The target was a TRASH domain-containing protein: MAASPLTNTSANQSRVQADAGWHKADPKRVCMVTNMEFPRDQIPVKVKDTTYYGCCENCKERLGKDEAVRQAVDPISGKTVDKAKASIAAGPDGAVEYFENDANLKKFIASQK

The starting binder was this nanobody: QVQLQESGGGLVQPGSSLRLSCAASGFTFYHFLMAWVRQAPGKGPEWVSSITGREGYEWYATSVKGRFSISRDNPSKTLYLQMNSLRPEDSAVYYCARTNHPDFRYGYYYRGQGTQVTVSS

The predicted pose of the binder on its target:
Amino acid sequence: MAASPLTNTSANQSRVQADAGWHKADPKRVCMVTNMEFPRDQIPVKVKDTTYYGCCENCKERLGKDEAVRQAVDPISGKTVDKAKASIAAGPDGAVEYFENDANLKKFIASQK
Amino acid sequence: QVQLQESGGGLVQPGSSLRLSCAASGFTFYHFLMAWVRQAPGKGPEWVSSITGREGYEWYATSVKGRFSISRDNPSKTLYLQMNSLRPEDSAVYYCARTNHPDFRYGYYYRGQGTQVTVSS
Repeated sequence: MAASPLTNTSANQSRVQADAGWHKADPKRVCMVTNMEFPRDQIPVKVKDTTYYGCCENCKERLGKDEAVRQAVDPISGKTVDKAKASIAAGPDGAVEYFENDANLKKFIASQK
Repeated sequence: QVQLQESGGGLVQPGSSLRLSCAASGFTFYHFLMAWVRQAPGKGPEWVSSITGREGYEWYATSVKGRFSISRDNPSKTLYLQMNSLRPEDSAVYYCARTNHPDFRYGYYYRGQGTQVTVSS
């Protein structure tokens, strides 16, 4: 419980690829609970025939138990999509958005310049 | 740049309530997991609560569950911590944090300067 102290040195970290803008992301590199892209493969979580990804045990548990966590809203169409079947874009700070198809992903990226 | 400014701390008696606020800027607020962390004199940092950006899923430390409530208002880019039934052991500097991991010991985070909460008779 008192293992790792909270430090400000983490605030100085930057993502090497931050200047690339928004790009198509590999679902394996995304935590689908925090909606963040990471530089390493995330933990796979099987729910029936579908695989989701999470960054820790709490995220695995929530993905397995809570259907709502497995869904997102496509910001272009307004429709609900399954995160495991979505096209995913990641931004320079690592945040992601989910889309029902690549066409909507491309529209979104173009709107970000 | 990421900016986080906590407010709402103060000196109160045991059993009182306080509401902390955190104004965020410099990033797309609703994308990110936010957390409250506290640090008492002579102790290491203690995670208090976290809330996800869009879905609003909440987690609490066992020491505060049932007494504290985290919330956020994405349009105003503000994070809140409602603290009820305050105890002397809740005395600490409270920090607002943007983090990429629910257990921020294993990720990275940004935090503000903190706001002091003191609970004493």

All structures and binding effects described here were computed, not measured.

## Design 1: Pro102

The first swap changed proline 102 to tyrosine in the binder's CDR3 loop, where the proline rested against the target's Thr34 and Cys55. This was predicted to impair binding, so the starting nanobody remained the incumbent, the best design so far. The variant could not be placed reliably on the target. Proline is compact and restrains the backbone, and a tyrosine may have been too bulky or left the loop too loose.

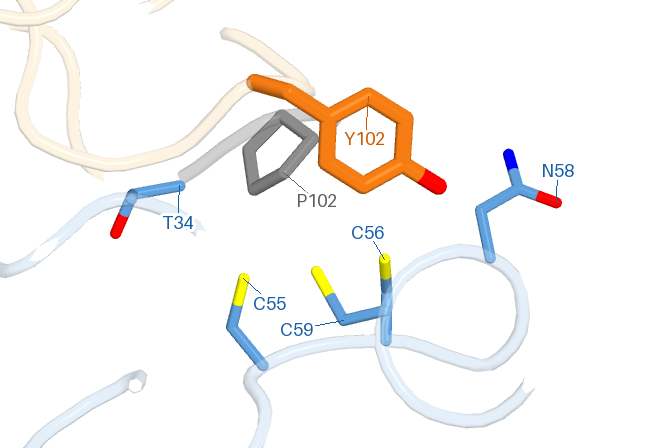
Proline 102 to tyrosine, with the old side chain in gray, the new one in orange, and target residues including Thr34 and Cys55 in blue. In every panel, a dashed line is a polar contact in that particular model; a bond that most other predictions lack is treated as absent in the text.

## Design 2: His31

In CDR1, the swap of histidine 31 to isoleucine replaced a ring that lay against the target's Trp22 and Ala95 and hydrogen-bonded to its Glu97. The result was a predicted loss, and no dependable binding mode emerged. Isoleucine offers a greasy surface but neither a flat ring nor a hydrogen bond donor, a combination this partly polar site probably favored.

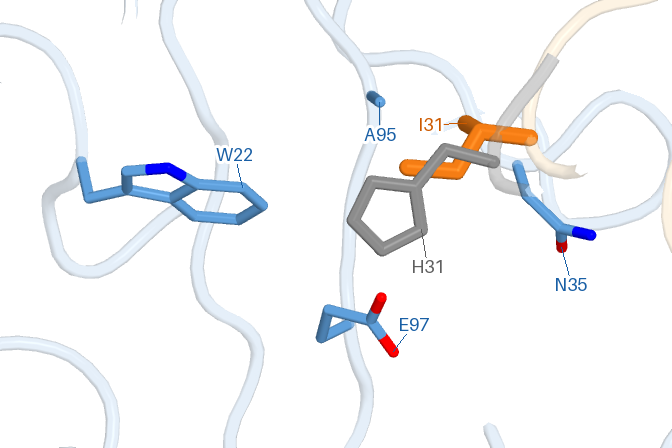
Histidine 31 to isoleucine, beside the target's Trp22, Ala95 and Glu97.

## Design 3: Tyr110

Next came tyrosine 110 to leucine, at a CDR3 position with no lasting target contact. The swap was predicted to be neutral and was not kept. Leucine did settle against the target's Gln13, but touching a flexible polar residue apparently added little.

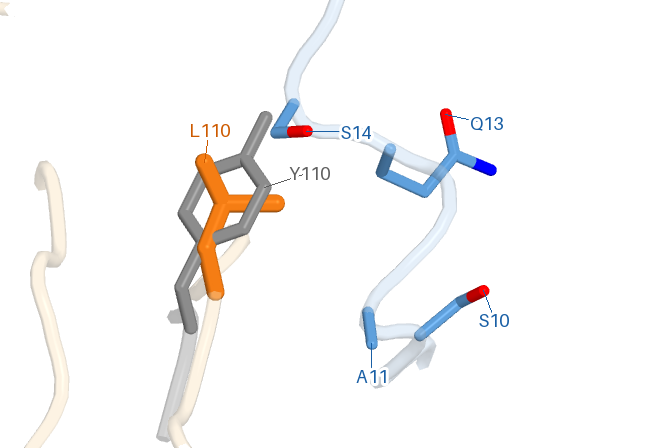
Tyrosine 110 to leucine, near the target's Ser10, Ala11, Gln13 and Ser14.

## Design 4: Tyr110 again

The same unengaged side chain was shortened further by changing tyrosine 110 to valine. Predicted binding hardly moved, and the incumbent stayed. Valine only grazed the target's Gln13. Elsewhere, the binder's Asn100 gained contact with the target's Met36, while the binder's Tyr30 lost its hydrogen bond to the target's Glu97. These changes may have been minor or may have offset each other.

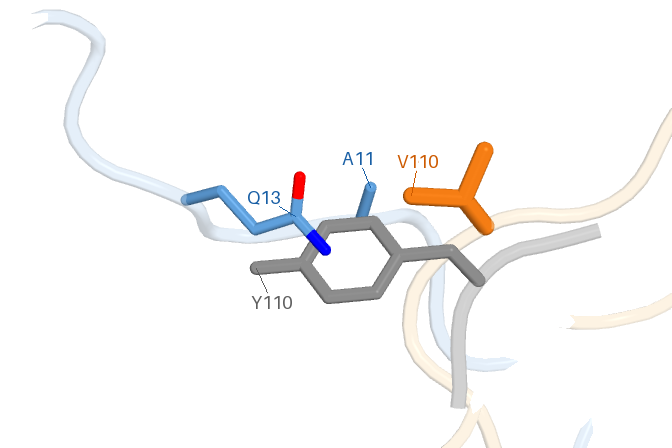
Tyrosine 110 to valine, with the target's Ala11 and Gln13.

## Design 5: Trp59

Changing tryptophan 59 to methionine removed a large CDR2 ring that leaned on the target's Val33 and Arg62. It was predicted to be deleterious, and the binder's position became uncertain. A broad aromatic face can cover a valine and lie along an arginine, which a thin, flexible methionine probably did less well.

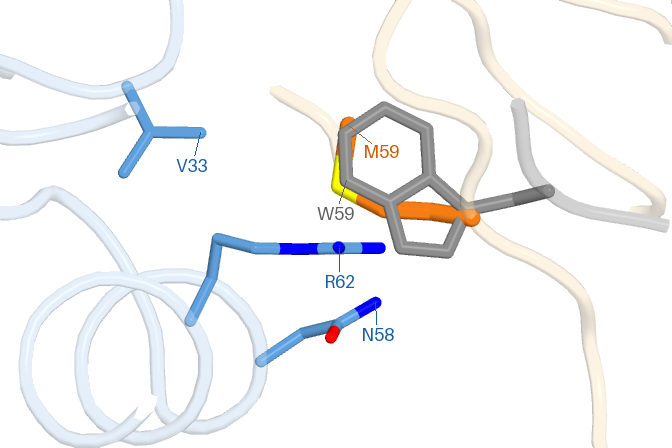
Tryptophan 59 to methionine, beside the target's Val33, Asn58 and Arg62.

## Design 6: Glu55 and Phe104

This design paired glutamate 55 to asparagine in CDR2 with phenylalanine 104 to tyrosine in CDR3. The glutamate had hydrogen-bonded to the target's Asn35 and formed a salt bridge with its Lys83, while the phenylalanine touched its Leu6.

Together the swaps were predicted to impair binding, and they gave no trustworthy complex. Removing the charge opposite the lysine could have been costly, as could adding a hydroxyl near the leucine, but the two effects could not be separated.

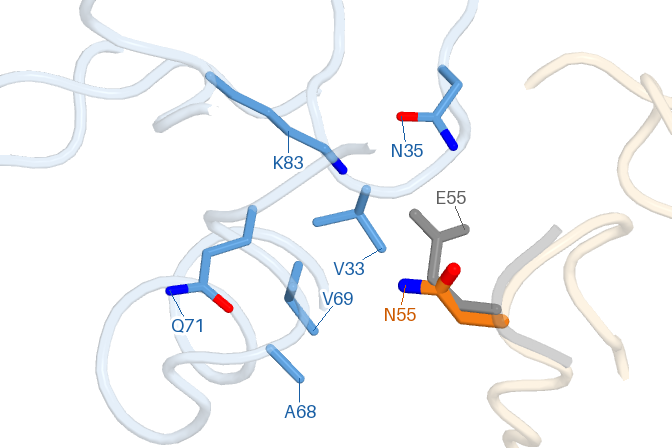
Glutamate 55 to asparagine, among target residues including Asn35 and Lys83.

## Design 7: Tyr30

Back in CDR1, tyrosine 30 to valine replaced a residue that hydrogen-bonded to the target's Glu97. A predicted loss followed, with no clear placement for the binder. The hydrogen bond alone was a poor explanation, since design 4 had shed it without a net penalty. Perhaps the ring mattered, or valine's branching close to the backbone disturbed the loop.

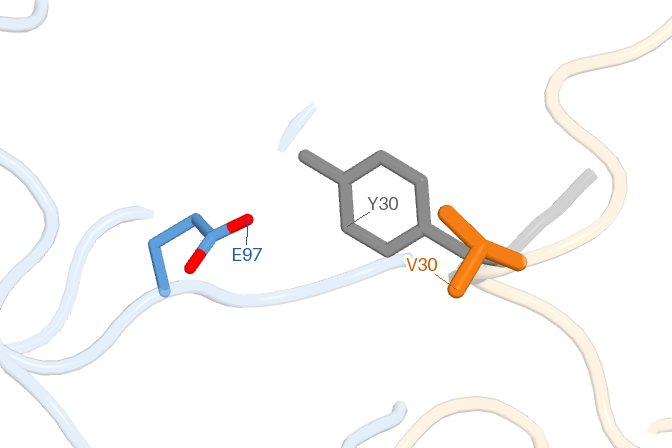
Tyrosine 30 to valine, next to the target's Glu97.

## Design 8: Glu58

The swap of glutamate 58 to aspartate shortened a CDR2 residue that only brushed the target's Arg62. It was predicted to leave binding about the same and was not carried forward. Asp58 made a backbone hydrogen bond to that arginine. Such a bond needs no particular side chain, and the charge was preserved, which may explain the indifference.

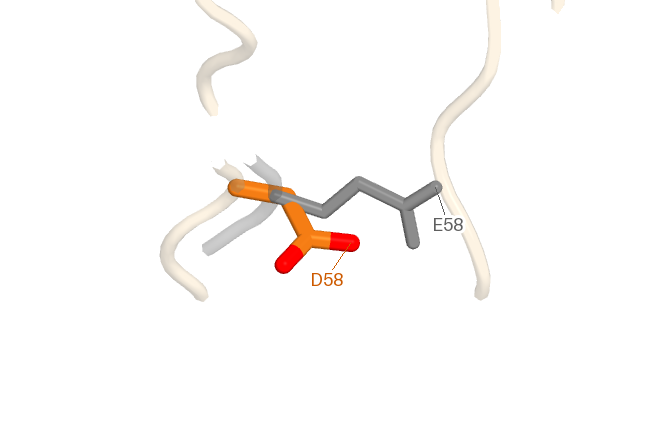
Glutamate 58 to aspartate, with no target residue close enough to be drawn.

## Design 9: Thr52

Also in CDR2, threonine 52 to lysine altered a residue in light contact with the target's Val33. The prediction was that this would impair binding. No convincing arrangement of the two proteins was found. A long, charged side chain may have lacked room beside the valine, or been repelled by the target's nearby Lys83.

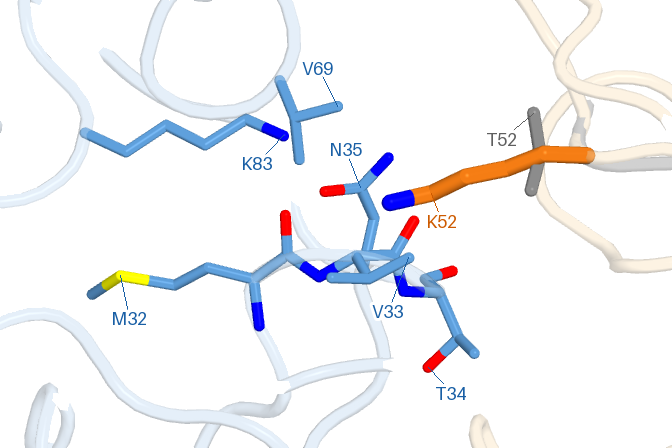
Threonine 52 to lysine, laid onto the incumbent's pose near the target's Val33, Asn35 and Lys83.

## Design 10: Trp59 and Arg105

Here tryptophan 59 to tyrosine came with arginine 105 to alanine. The tryptophan had covered the target's Val33 and Arg62, whereas the CDR3 arginine had no consistent partner. The pair was predicted to be neutral, leaving the incumbent in place.

The binder shifted, Tyr59 met the target's Asn58, and the binder's Tyr30 again lost its hydrogen bond. Set beside the methionine result, this suggested that another aromatic ring could serve at position 59, though the second swap blurred the comparison.

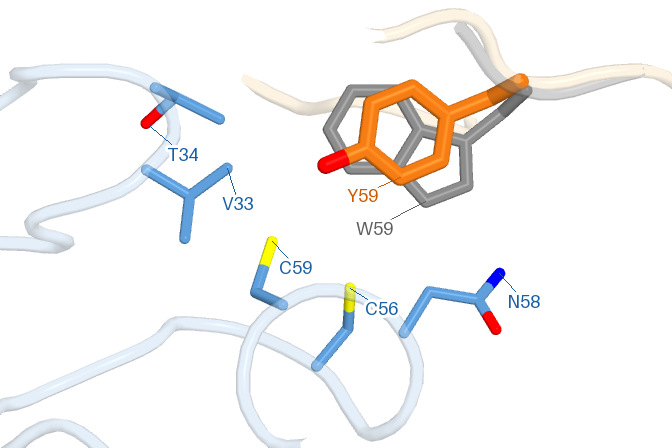
Tryptophan 59 to tyrosine, with the old binder laid onto the new pose near the target's Val33 and Asn58.

## Design 11: Trp59 and Tyr108

Tryptophan 59 to methionine returned, now alongside tyrosine 108 to glutamate in CDR3. The tryptophan sat against the target's Val33 and Arg62, and the tyrosine skimmed its Arg15 and Asp93. The combination was predicted to be deleterious, and its contacts could not be established. Methionine had already produced a predicted loss alone, so this showed only that the glutamate did not rescue it.

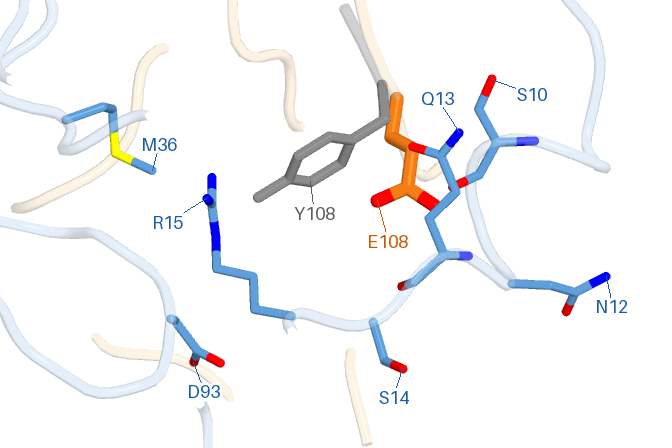
Tyrosine 108 to glutamate, laid onto the incumbent's pose near the target's Arg15, Met36 and Asp93.

## Design 12: Tyr57 and Tyr110

Two rings were replaced at once, through tyrosine 57 to valine in CDR2 and tyrosine 110 to alanine in CDR3. Tyr57 had contacted the target's Arg62, Asp66 and Val69, and hydrogen-bonded to that valine's backbone. Tyr110 had no stable contact.

The outcome was a large predicted gain, and this design became the incumbent with both swaps. The binder repositioned, with Val57 against the target's Arg62 and Ala110 just reaching its Asn8. The binder's Tyr109 also left the target's Leu6.

These contacts did not explain the gain, though smaller side chains may have let the whole binder sit more comfortably. The earlier neutral swaps at position 110 hinted at position 57, but neither swap here was tested alone.

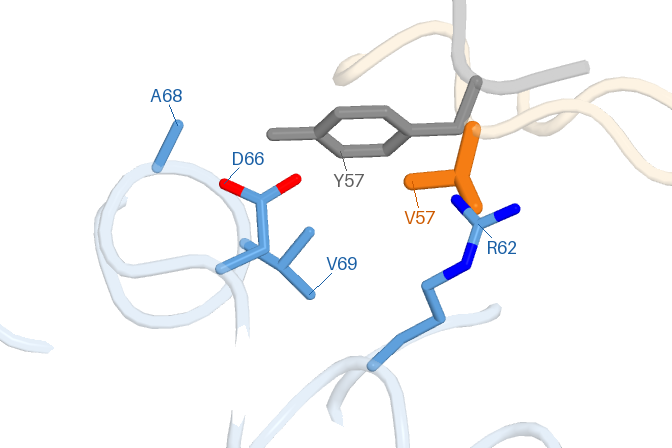
Tyrosine 57 to valine, beside the target's Arg62, Asp66, Ala68 and Val69.

## Design 13: Glu55

On the new incumbent, glutamate 55 to aspartate shortened the acid that engaged the target's Asn35 and Lys83. No real change in binding was predicted, and the glutamate was retained.

Aspartate kept the salt bridge but dropped the hydrogen bond. As the binder moved, its His101 reached the target's Phe38, while its Pro45 and Pro102 parted from the target's Leu6 and Cys55, respectively. Together with design 6, this suggested that the charge mattered more than the hydrogen bond.

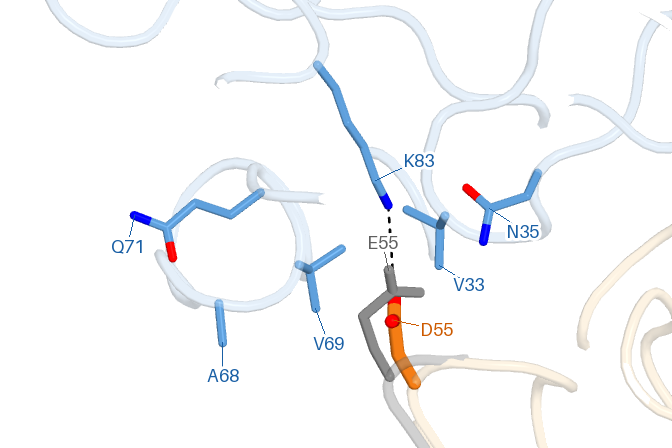
Glutamate 55 to aspartate, with target residues including Asn35 and Lys83.

## Design 14: Gly107

Glycine 107 to asparagine added a side chain at a CDR3 position that had no regular contact with the target. This was predicted to be neutral, so the incumbent stood. The asparagine made only glancing contact with the target's Asn12, probably too little to matter.

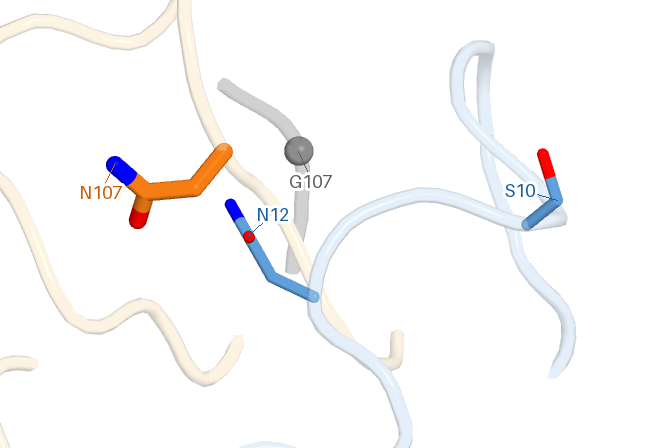
Glycine 107 to asparagine, near the target's Ser10 and Asn12.

## Design 15: Trp59 and Phe104

This design combined tryptophan 59 to lysine with phenylalanine 104 to histidine. In the incumbent, the tryptophan lay against the target's Val33 and Asn58, and the phenylalanine against its Leu6.

The predicted loss was large, and the binder found no well-defined seat. Lysine removed an aromatic face and brought positive charge near the target's Arg62, while histidine offered the leucine a more polar partner. Either or both could have been responsible.

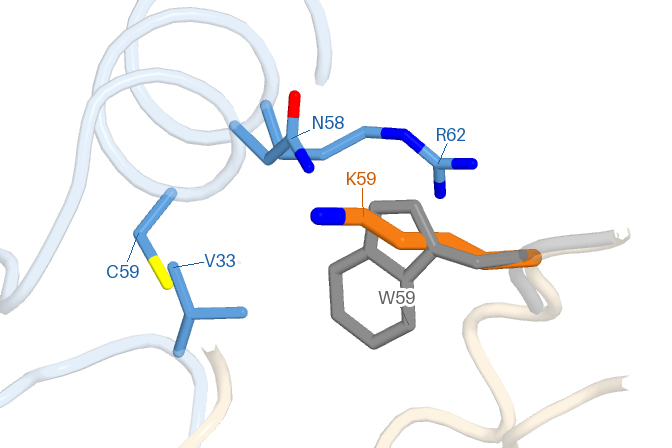
Tryptophan 59 to lysine, laid onto the incumbent's pose beside the target's Val33, Asn58 and Arg62.

## Design 16: Tyr106

In CDR3, tyrosine 106 to histidine changed a residue with no persistent target partner. Binding was predicted to stay much as it was, and the swap was dropped. Histidine lightly touched the target's Asn12. The binder's His101 gained the target's Phe38 as its Pro102 lost the target's Cys55, apparently an even trade.

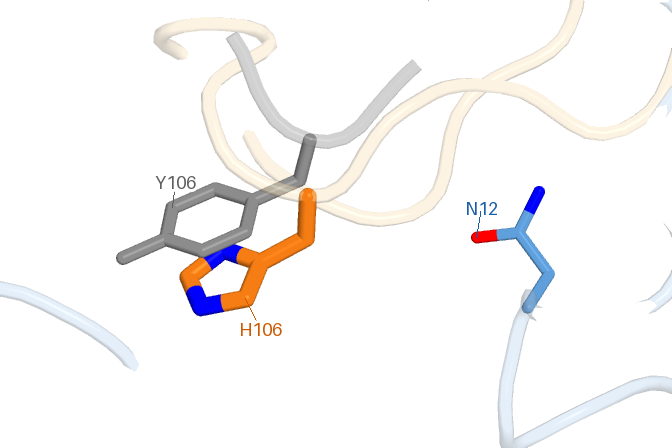
Tyrosine 106 to histidine, next to the target's Asn12.

## Design 17: Asn100

Asparagine 100 to serine trimmed a CDR3 residue that rested on the target's Met36. It was predicted to improve binding, and the design became the incumbent.

The binder's Ser100 and His101 both met the target's Phe38. Its Tyr106 reached the target's Gln13, and its Tyr108 formed a backbone-to-backbone hydrogen bond with the target's Thr7, while its Pro102 let go of the target's Cys55. The His101 and Pro102 changes had also appeared in neutral designs, so the benefit more likely came from the other new contacts, with the smaller serine perhaps letting the loop settle closer.

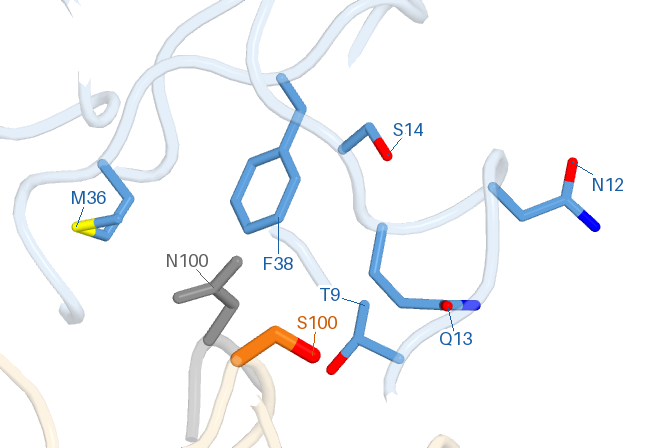
Asparagine 100 to serine, among target residues including Gln13, Met36 and Phe38.

## What this target wants

Design 17 was the best overall, a large predicted gain over the start. It carried tyrosine 57 to valine, asparagine 100 to serine and tyrosine 110 to alanine, and its interface was modelled with confidence.

Its sequence was: QVQLQESGGGLVQPGSSLRLSCAASGFTFYHFLMAWVRQAPGKGPEWVSSITGREGVEWYATSVKGRFSISRDNPSKTLYLQMNSLRPEDSAVYYCARTSHPDFRYGYYARGQGTQVTVSS

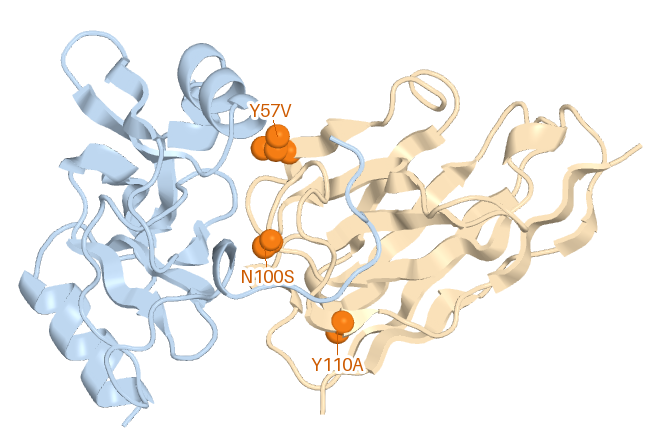
The final complex, with the target in pale blue, the binder in pale orange and the side chains that differ from the start as orange spheres.

In CDR1, the predictions favored keeping the binder's Tyr30 and His31, the latter a polar ring against the target's Trp22, Ala95 and Glu97. In CDR2, they favored an acid at position 55 facing the target's Lys83, a small residue at 52 beside its Val33, and an aromatic ring at 59 near its Val33, Asn58 and Arg62. In CDR3, they favored a compact proline at 102 against the target's Thr34, Cys56 and Cys59, and a small serine at 100 by its Phe38.

Other modelled contacts were never tested by a swap. The binder's Phe32 covered the target's Met36, Asp93 and Ala95, its Arg54 paired with the target's Glu97, and its framework residues Val37, Pro45 and Tyr95 gathered around the target's Leu6.

The predictions argued against bulk at binder positions 52 and 102, against flexible chains in place of the ring at 59 and, less certainly, against a neutral residue at 55 or a more polar ring at 104. Swaps that merely brushed the target's Asn12 or Gln13 made little difference. The predicted gains came from smaller side chains, at 57 and 110 together and at 100, with the main aromatic and charged anchors left intact.